Substitutions in an antibody Fv against a cupin protein

The target is a cupin type-2 domain-containing protein: MLIEFDKMETTVMPHLRGGEKEVSAKMYADPLGKIMRGTLIPGASIGLHTHETSSEIIYILSGAGKVLCDGTYEPLGPGSCHYCPKGHEHSLINDSPEGGEDLTFFAVVPEQ

The starting Fv, numbered sequentially along each chain: VH: QITLKESGPTLVKPTQTLTLTCTFSGFSLSTDYVWVSWIRQPPGKALEWLASIITYLPNLYNPSLKSRLTVTKDTSKNQVVLTMTNMDPVDTATYYCARNQFFSLQYWGQGTLVTVSS VL: DIQMTQSPSSLSTSVGDRVTITCRASQDSDGDLAWYQQKPGKAPKLLIYDADVLQSGVASRFSGSGSGTDFTFTISSLQPEDVATYFCQQHPSSAITFGQGTKLEIK

Folding the sequences together gives this model.
Amino acid sequence: MLIEFDKMETTVMPHLRGGEKEVSAKMYADPLGKIMRGTLIPGASIGLHTHETSSEIIYILSGAGKVLCDGTYEPLGPGSCHYCPKGHEHSLINDSPEGGEDLTFFAVVPEQ
Amino acid sequence: QITLKESGPTLVKPTQTLTLTCTFSGFSLSTDYVWVSWIRQPPGKALEWLASIITYLPNLYNPSLKSRLTVTKDTSKNQVVLTMTNMDPVDTATYYCARNQFFSLQYWGQGTLVTVSS
Amino acid sequence: DIQMTQSPSSLSTSVGDRVTITCRASQDSDGDLAWYQQKPGKAPKLLIYDADVLQSGVASRFSGSGSGTDFTFTISSLQPEDVATYFCQQHPSSAITFGQGTKLEIK
């Protein structure tokens, strides 16, 4: 099957997992997991959360930011691939200053 | 405007087969990704999931009722059809169809009460 | 057997009060938990999805939180129109499971 993000409606999720501002995403979901293309504006974040029944893979398409994973911050830029294994916690952050670049990413959240 | 409407008999005798139809407007079963679920609610009781039909995946059924349930789609009529065999008075309930948004049920039909009695 | 346990089963409180309803799942679903409002004779209405995301068109006094198996639904300031039964719902694996409901009334 083909997932055509450009034909999908955008879902806006304010303060997702207790994060700052909002996450905007075009998201496909079924019982096997989630597949999305998302955006964090400068200063936005997905709050710290644990993957209990899934893992997550996040590939950065554009912009810069960081991930907090198991208490450690790691910088992200285009081409970075972050992997949060099942049972681990993480937070995705666009720490760019106001007027900076959006952090855009592709993510897969497979059920495990 | 996405809308769903359940239709079918309101009275069924024990042992008969119930057939309910969910008719959609505002999206197309032939071209769109859909996740449609059938849920029932006995009077004064909790909601019970029956079955789901999902584009590109096998149908899902409540394991306790799987032998009695079939869900199919008719793309030419933009409908999903639930069939439940061997009806019993305990199956008296309001039957809903609903469309998933991700893992939650964003759009619901108004429901149809099906009474099973002699 | 996947079970959802809501607490309390019924609640009576005053307009303007903060209302808290909890839901415990027997199995984790990584925040795939929803909250519904159901008035007598009506279909459920989705209020909160993905544990903490407010559905479009839903009043901002409603909120959700939680992770793992423990989830909370809050009405910040109870209004007369909020009298209803509230249900949680989880989608573990390939099943849909509902809580038994919490009946909310005004004193």

All structures and changes in binding described here are computed predictions, not measurements.

Heavy-chain Tyr33Phe + light-chain Ser29Gly + light-chain Gly31Lys yields a mutant predicted to grip the target far less firmly than the starting Fv, our first parent. In the parent, CDR-H1 Tyr33 rests against target Tyr28 and hydrogen-bonds to the backbone of target Ala29, while CDR-L1 Ser29 and Gly31 only graze target Thr53 and Arg17, respectively. The mutant cannot be placed reliably on the target. Losing the tyrosine hydroxyl may matter, but the three substitutions cannot be judged separately.

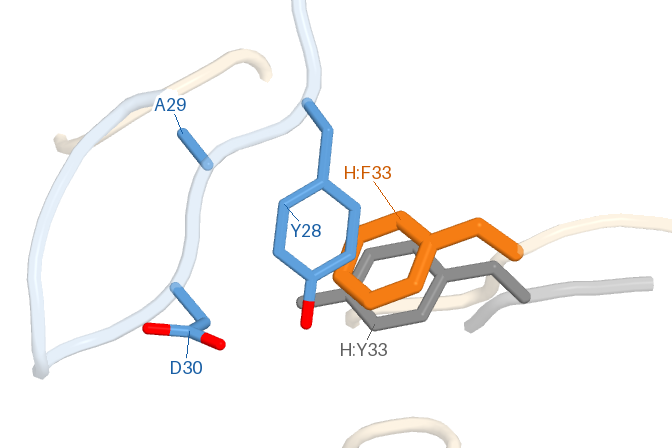
Heavy-chain Tyr33Phe, with the old side chain gray, the new one orange, and target Tyr28, Ala29 and Asp30 blue. The close-ups each come from a single predicted structure, whose polar contacts are dashed; the text follows the consensus of the predictions, so the two can differ.

Light-chain Asp52Val is predicted to be a wash. This CDR-L2 aspartate forms a salt bridge with target Arg17 and a hydrogen bond to its backbone. Valine gives up both and lies against target Met13 and Pro14. The pose also shifts: light-chain Asp30 picks up a salt bridge to target Arg17, and the heavy chain gains contact with target Pro31 while losing some with Ala29 and Lys34. These changes plausibly cancel, and the parent stays.

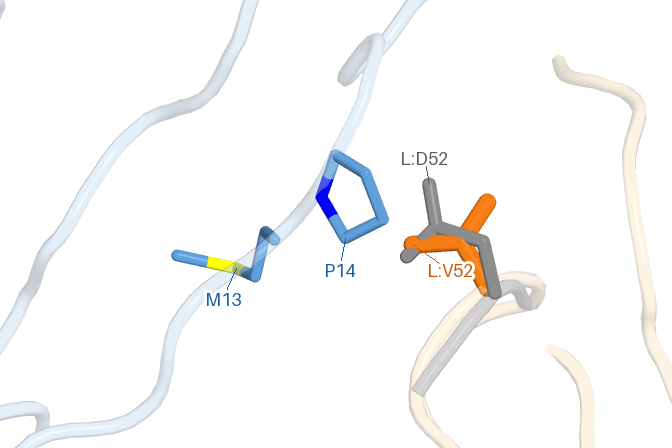
Light-chain Asp52Val beside target Met13 and Pro14, with the old binder laid onto the new pose.

Consider heavy-chain Phe102Leu. Relative to the parent, predicted affinity is essentially neither raised nor lowered. The CDR-H3 phenylalanine covers target strand residues Thr11, Met27 and Ala29, and leucine keeps the latter two. A smaller hydrophobic side chain seems sufficient here, but it brings no advantage, so Phe102 stays.

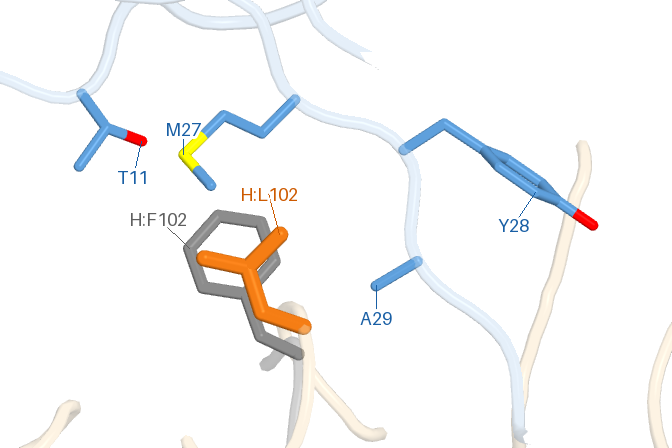
Heavy-chain Phe102Leu with target Thr11, Met27, Tyr28 and Ala29.

The heavy-chain Leu60Ile + light-chain Asp28Gln + light-chain Asp30Tyr mutant is expected to be much less able to bind. It has no dependable pose, so only the parent's contacts offer clues. CDR-H2 Leu60 just brushes target Pro31, and CDR-L1 Asp28 sits against the like-charged target Glu52. Light-chain Asp30 is more deeply engaged, hydrogen-bonding to the backbone of target Glu52, Thr53 and Ser54 and to the hydroxyls of the last two. A compact carboxylate suits such a cluster of donors, making the bulky tyrosine my main suspect, though its effect is not isolated.

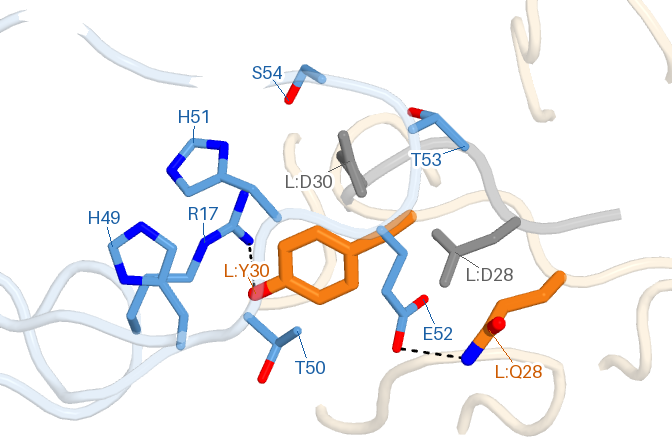
Light-chain Asp30Tyr and Asp28Gln with target Arg17 and the stretch from His49 to Ser54.

The computed affinity with light-chain Val53Asn trails the parent's by a wide margin. Valine in CDR-L2 makes a nonpolar contact with target Met13, whereas asparagine only skims the stretch from Met13 to Leu16. Light-chain Tyr49 gains contact with that methionine, but light-chain Asp50 loses its salt bridges to target Arg17 and Lys34 and its backbone hydrogen bond to Arg17. The valine may therefore help position the loop's charged contacts.

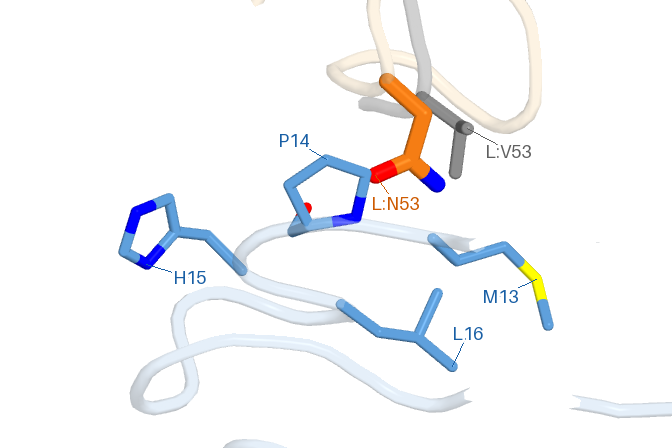
Light-chain Val53Asn with target Met13, Pro14, His15 and Leu16.

Light-chain Tyr49Leu appears in the model to impair binding severely. This framework tyrosine makes only glancing contact with target Thr11 and Met13, and leucine makes none that persists. That seems too little to explain the drop, but the salt bridge from light-chain Asp52 to target Arg17 also disappears. My inference is that the ring supports neighbouring CDR-L2.

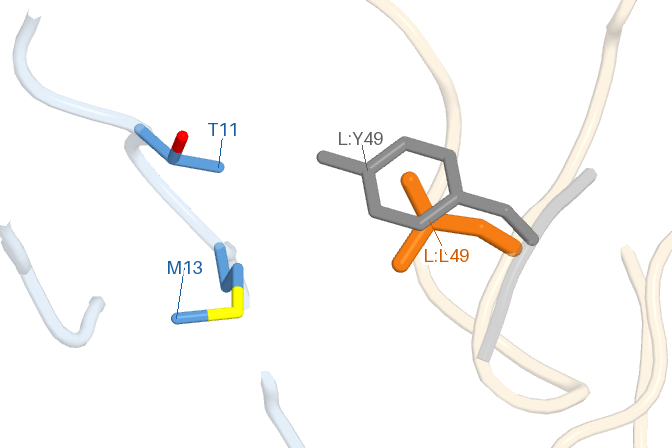
Light-chain Tyr49Leu near target Thr11 and Met13.

Light-chain Val53Ile yields a binder predicted to grip less firmly than the parent. Isoleucine keeps target Met13 and reaches Leu16 as well. However, light-chain Asp52 loses both its salt bridge and its hydrogen bond to target Arg17, and heavy-chain Phe103 comes off target Ala29. Even a little extra bulk apparently disturbs the fit, so size seems to matter here as well as hydrophobicity. The starting Fv remains the parent.

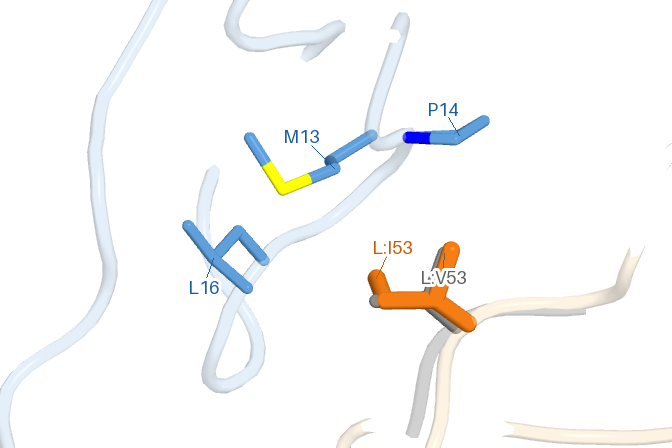
Light-chain Val53Ile with target Met13, Pro14 and Leu16.

For heavy-chain Phe103Tyr, the prediction is a probable improvement. The CDR-H3 ring still lies against target Ala29, Asp30 and Lys34, and the residue now also hydrogen-bonds to the backbone of target Asp30 and Gly33. The added hydroxyl seems to satisfy nearby backbone groups at no cost in packing. This mutant becomes the parent.

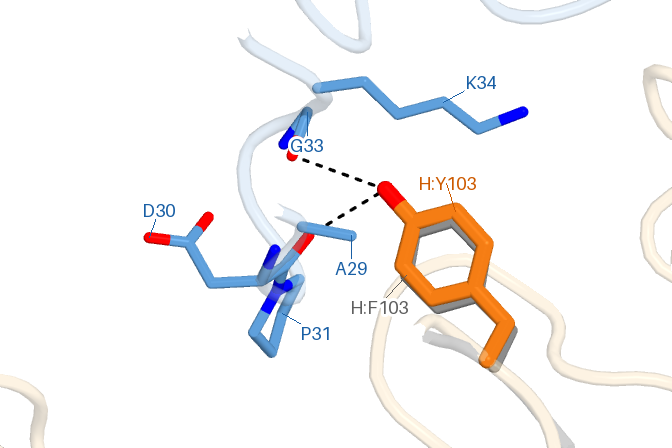
Heavy-chain Phe103Tyr with target Ala29, Asp30, Pro31, Gly33 and Lys34.

Take heavy-chain Leu57Asn. Its modelled affinity is about level with the new parent's. Leucine in CDR-H2 leans on target Asp30, and asparagine keeps that contact while adding a hydrogen bond to it. The bond may only repay the cost of taking polar groups out of water. Leu57 is retained.

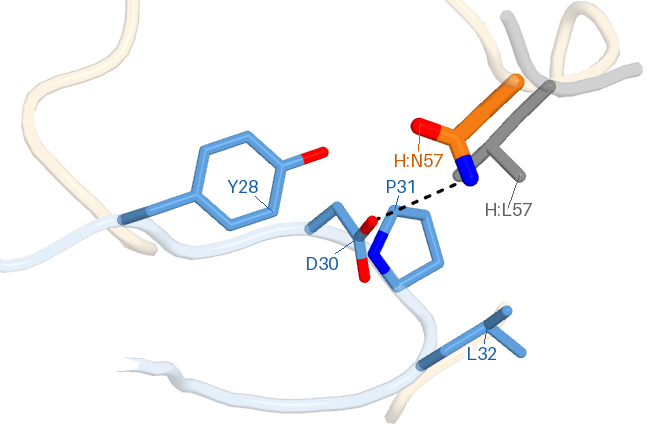
Heavy-chain Leu57Asn with target Tyr28, Asp30, Pro31 and Leu32.

Light-chain Ser29Pro + Asp30Glu + Ser93Ala is expected to leave the Fv far less able to bind. Proline loses the serine's faint contact with target Glu52 and Thr53, glutamate keeps the aspartate's hydrogen bonds to the target's Glu52 to Ser54 loop, and CDR-L3 position 93 grazes target Pro31 either way. The contacts do not explain so large a loss. Proline or the longer acid might strain CDR-L1, but neither is tested alone.

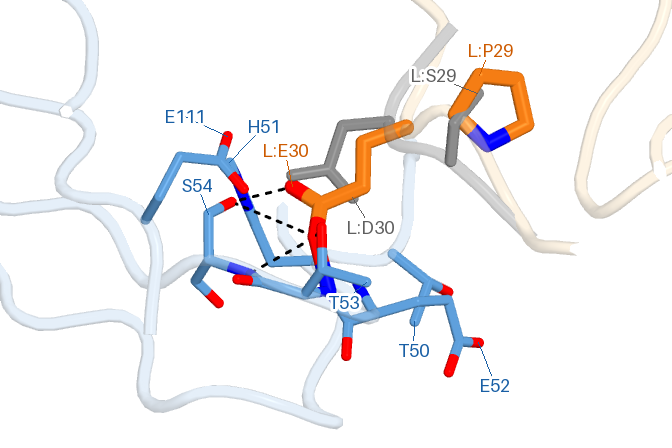
Light-chain Asp30Glu and Ser29Pro with target Thr50 through Ser54 and Glu111.

The predicted affinity conferred by light-chain Gly31Tyr exceeds the parent's. Glycine in CDR-L1 hardly reaches target Arg17, while tyrosine settles against both Arg17 and His49. An aromatic ring is a good partner for the flat groups of arginine and histidine, which likely explains the gain. Light-chain Asp30 loses a backbone hydrogen bond to target Arg17, and light-chain Asp32 loses its salt bridge to target Lys34 but also escapes the like charge of target Glu111. Tyr31 is carried forward alongside heavy-chain Tyr103.

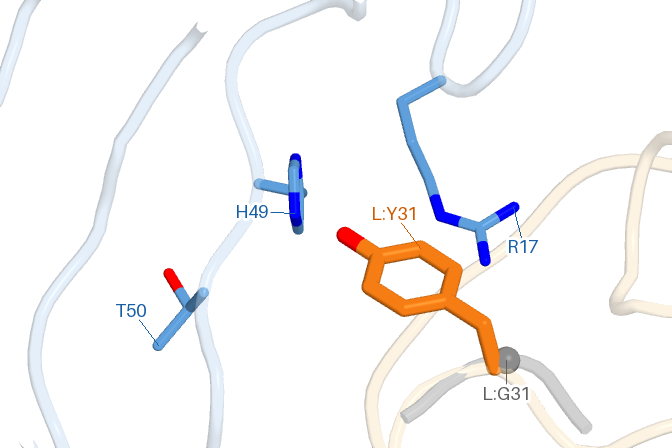
Light-chain Gly31Tyr with target Arg17, His49 and Thr50.

Heavy-chain Trp35Asn is predicted to impair binding greatly. The CDR-H1 tryptophan spreads over target Asp30 and Pro31, whereas asparagine manages only a light touch on Ala29. Heavy-chain Tyr33 also trades its hydrogen bond to target Ala29 for bonds to the backbone of target Leu2 and Glu4, plus contact with Met8. These evidently do not replace the broad indole surface, which suits a proline ring well.

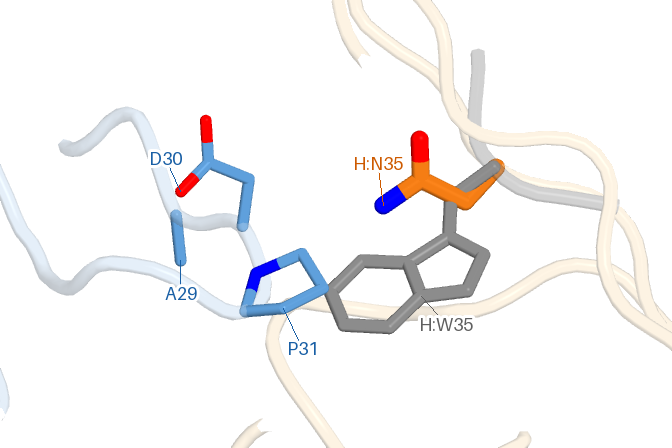
Heavy-chain Trp35Asn with target Ala29, Asp30 and Pro31.

Heavy-chain Phe102Asn + light-chain Asp28Gln + light-chain Asp30Tyr yields a binder with a far weaker predicted grip than the parent. No trustworthy pose emerges. In the parent, Phe102 covers target Met27 and Ala29, Asp28 abuts target Glu52, and Asp30 holds the target's Glu52 to Ser54 loop. Both mutants carrying this light-chain pair lack a reliable pose, which casts suspicion on the pair, though putting asparagine against a nonpolar patch could also hurt.

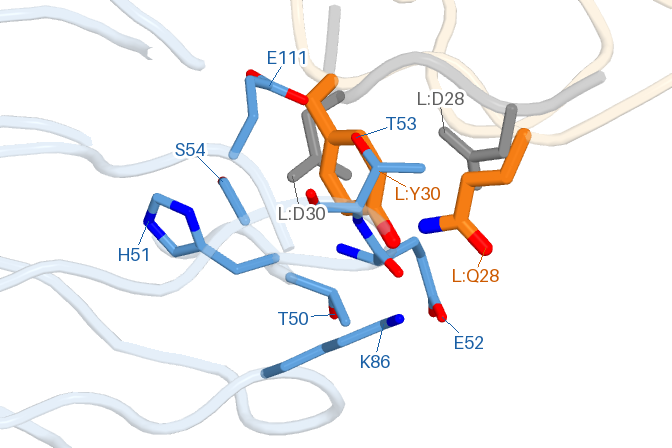
Light-chain Asp30Tyr and Asp28Gln, laid onto the earlier design's pose, with target Thr50 through Ser54, Lys86 and Glu111.

Heavy-chain Tyr103Glu comes out of the calculation as a probable impairment. The ring's packing against target Ala29, Asp30 and Lys34 is gone, along with its hydrogen bonds to the target backbone. Glutamate could in principle pair with that lysine, but it makes only marginal contact. Together with Phe103Tyr, this suggests that the site prefers a ring tipped with a hydroxyl.

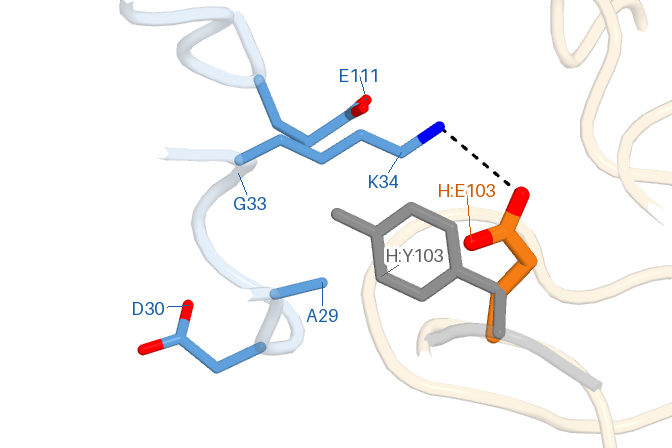
Heavy-chain Tyr103Glu with target Ala29, Asp30, Gly33, Lys34 and Glu111.

Consider heavy-chain Asn100Val + light-chain Asp52Glu + light-chain Ser93Lys. Relative to the parent, predicted affinity is raised. Light-chain Glu52 preserves the salt bridge and hydrogen bond to target Arg17, and its longer side chain also meets target Leu16. CDR-H3 position 100 has no lasting target contact before or after, and Lys93 just reaches target Pro31, where the parent's serine has no steady contact. The glutamate offers the most visible explanation, but the credit cannot be divided. All three substitutions enter the parent.

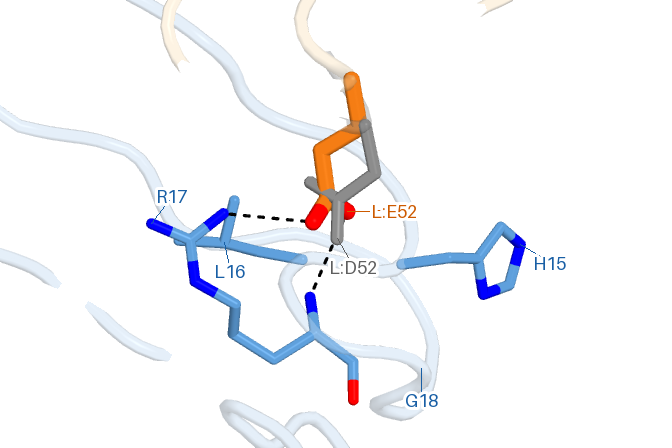
Light-chain Asp52Glu with target His15, Leu16, Arg17 and Gly18.

The light-chain Pro92Leu mutant is expected to be about as able to bind as the parent. The CDR-L3 proline has no consistent contact with the target, and leucine merely brushes target Thr53. The position seems too peripheral for this swap to matter, and proline stays.

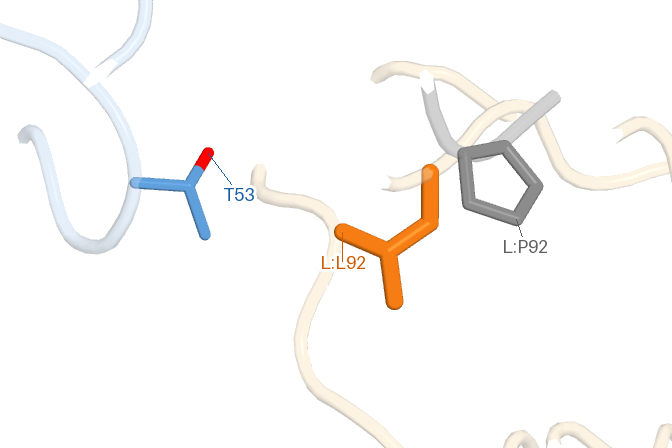
Light-chain Pro92Leu near target Thr53.

The modelled affinity with heavy-chain Ile54Val roughly equals the parent's. Both branched side chains in CDR-H2 sit against target Pro31, so isoleucine's extra carbon apparently adds little. The substitution is not carried forward.

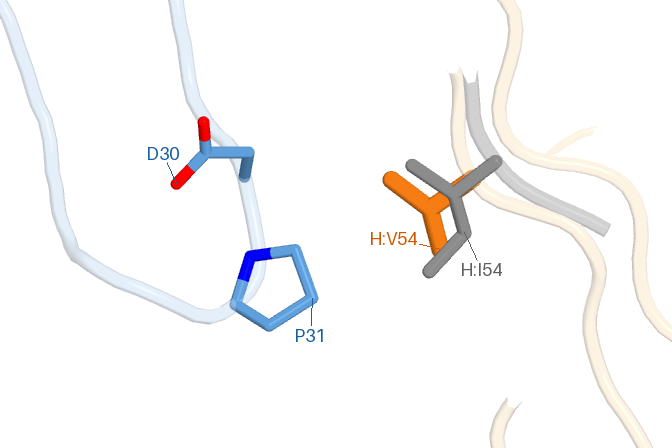
Heavy-chain Ile54Val with target Asp30 and Pro31.

Light-chain Asp50Ile appears to impair predicted binding. The CDR-L2 aspartate forms salt bridges with target Arg17 and Lys34, plus a backbone hydrogen bond to Arg17. Isoleucine replaces these with slight contact to target Met13 and Met27. Light-chain Asp30 also loses packing against target His51 and Glu52 and ends up near the like-charged target Glu111. A position between two basic residues seems to call for an acid, and Asp50 stays.

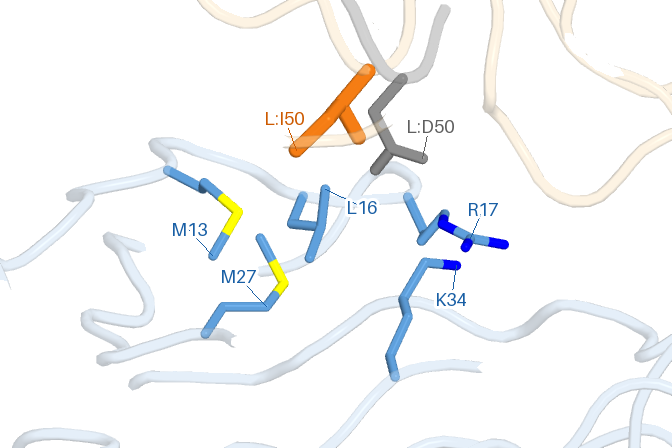
Light-chain Asp50Ile with target Met13, Leu16, Arg17, Met27 and Lys34.

The best design overall carries heavy-chain Asn100Val + Phe103Tyr and light-chain Gly31Tyr + Asp52Glu + Ser93Lys. It is predicted to bind far better than the starting Fv, and its interface is modelled with confidence.

Its sequence is: VH: QITLKESGPTLVKPTQTLTLTCTFSGFSLSTDYVWVSWIRQPPGKALEWLASIITYLPNLYNPSLKSRLTVTKDTSKNQVVLTMTNMDPVDTATYYCARVQFYSLQYWGQGTLVTVSS VL: DIQMTQSPSSLSTSVGDRVTITCRASQDSDYDLAWYQQKPGKAPKLLIYDAEVLQSGVASRFSGSGSGTDFTFTISSLQPEDVATYFCQQHPKSAITFGQGTKLEIK

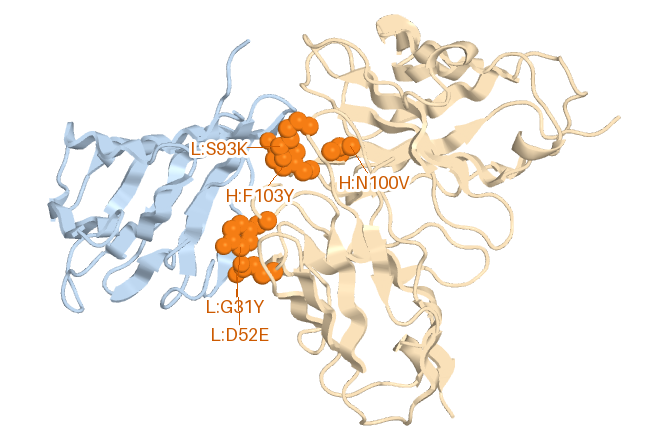
The whole final complex, with the target pale blue, the binder pale orange, and side chains that differ from the start as orange spheres.

On the heavy chain, the predictions favor aromatic residues around the target's Tyr28 to Lys34 stretch: Trp35 over target Asp30 and Pro31, and tyrosines at 33 and 103 that combine packing with hydrogen bonds to the target backbone. Nearby positions are more forgiving, accepting valine at 54, asparagine at 57 and leucine at 102 without a clear gain or loss.

On the light chain, they favor surrounding target Arg17 with Asp50, Tyr31 and an acid at 52. The best design has glutamate there, although valine matches aspartate in a shifted pose. They also favor a compact Val53 against target Met13, the framework Tyr49, and Asp30 in the target's Glu52 to Ser54 loop, though the evidence for that aspartate, as for heavy-chain Tyr33, rests on contacts and combined substitutions.

The predictions argue against swapping the heavy-chain rings at 35 and 103 for smaller polar residues, removing the charge at light-chain 50, making light-chain 53 larger or polar, or changing several CDR-L1 residues at once. Light-chain Tyr49 adds a caution: a residue with little direct contact may still be costly to replace.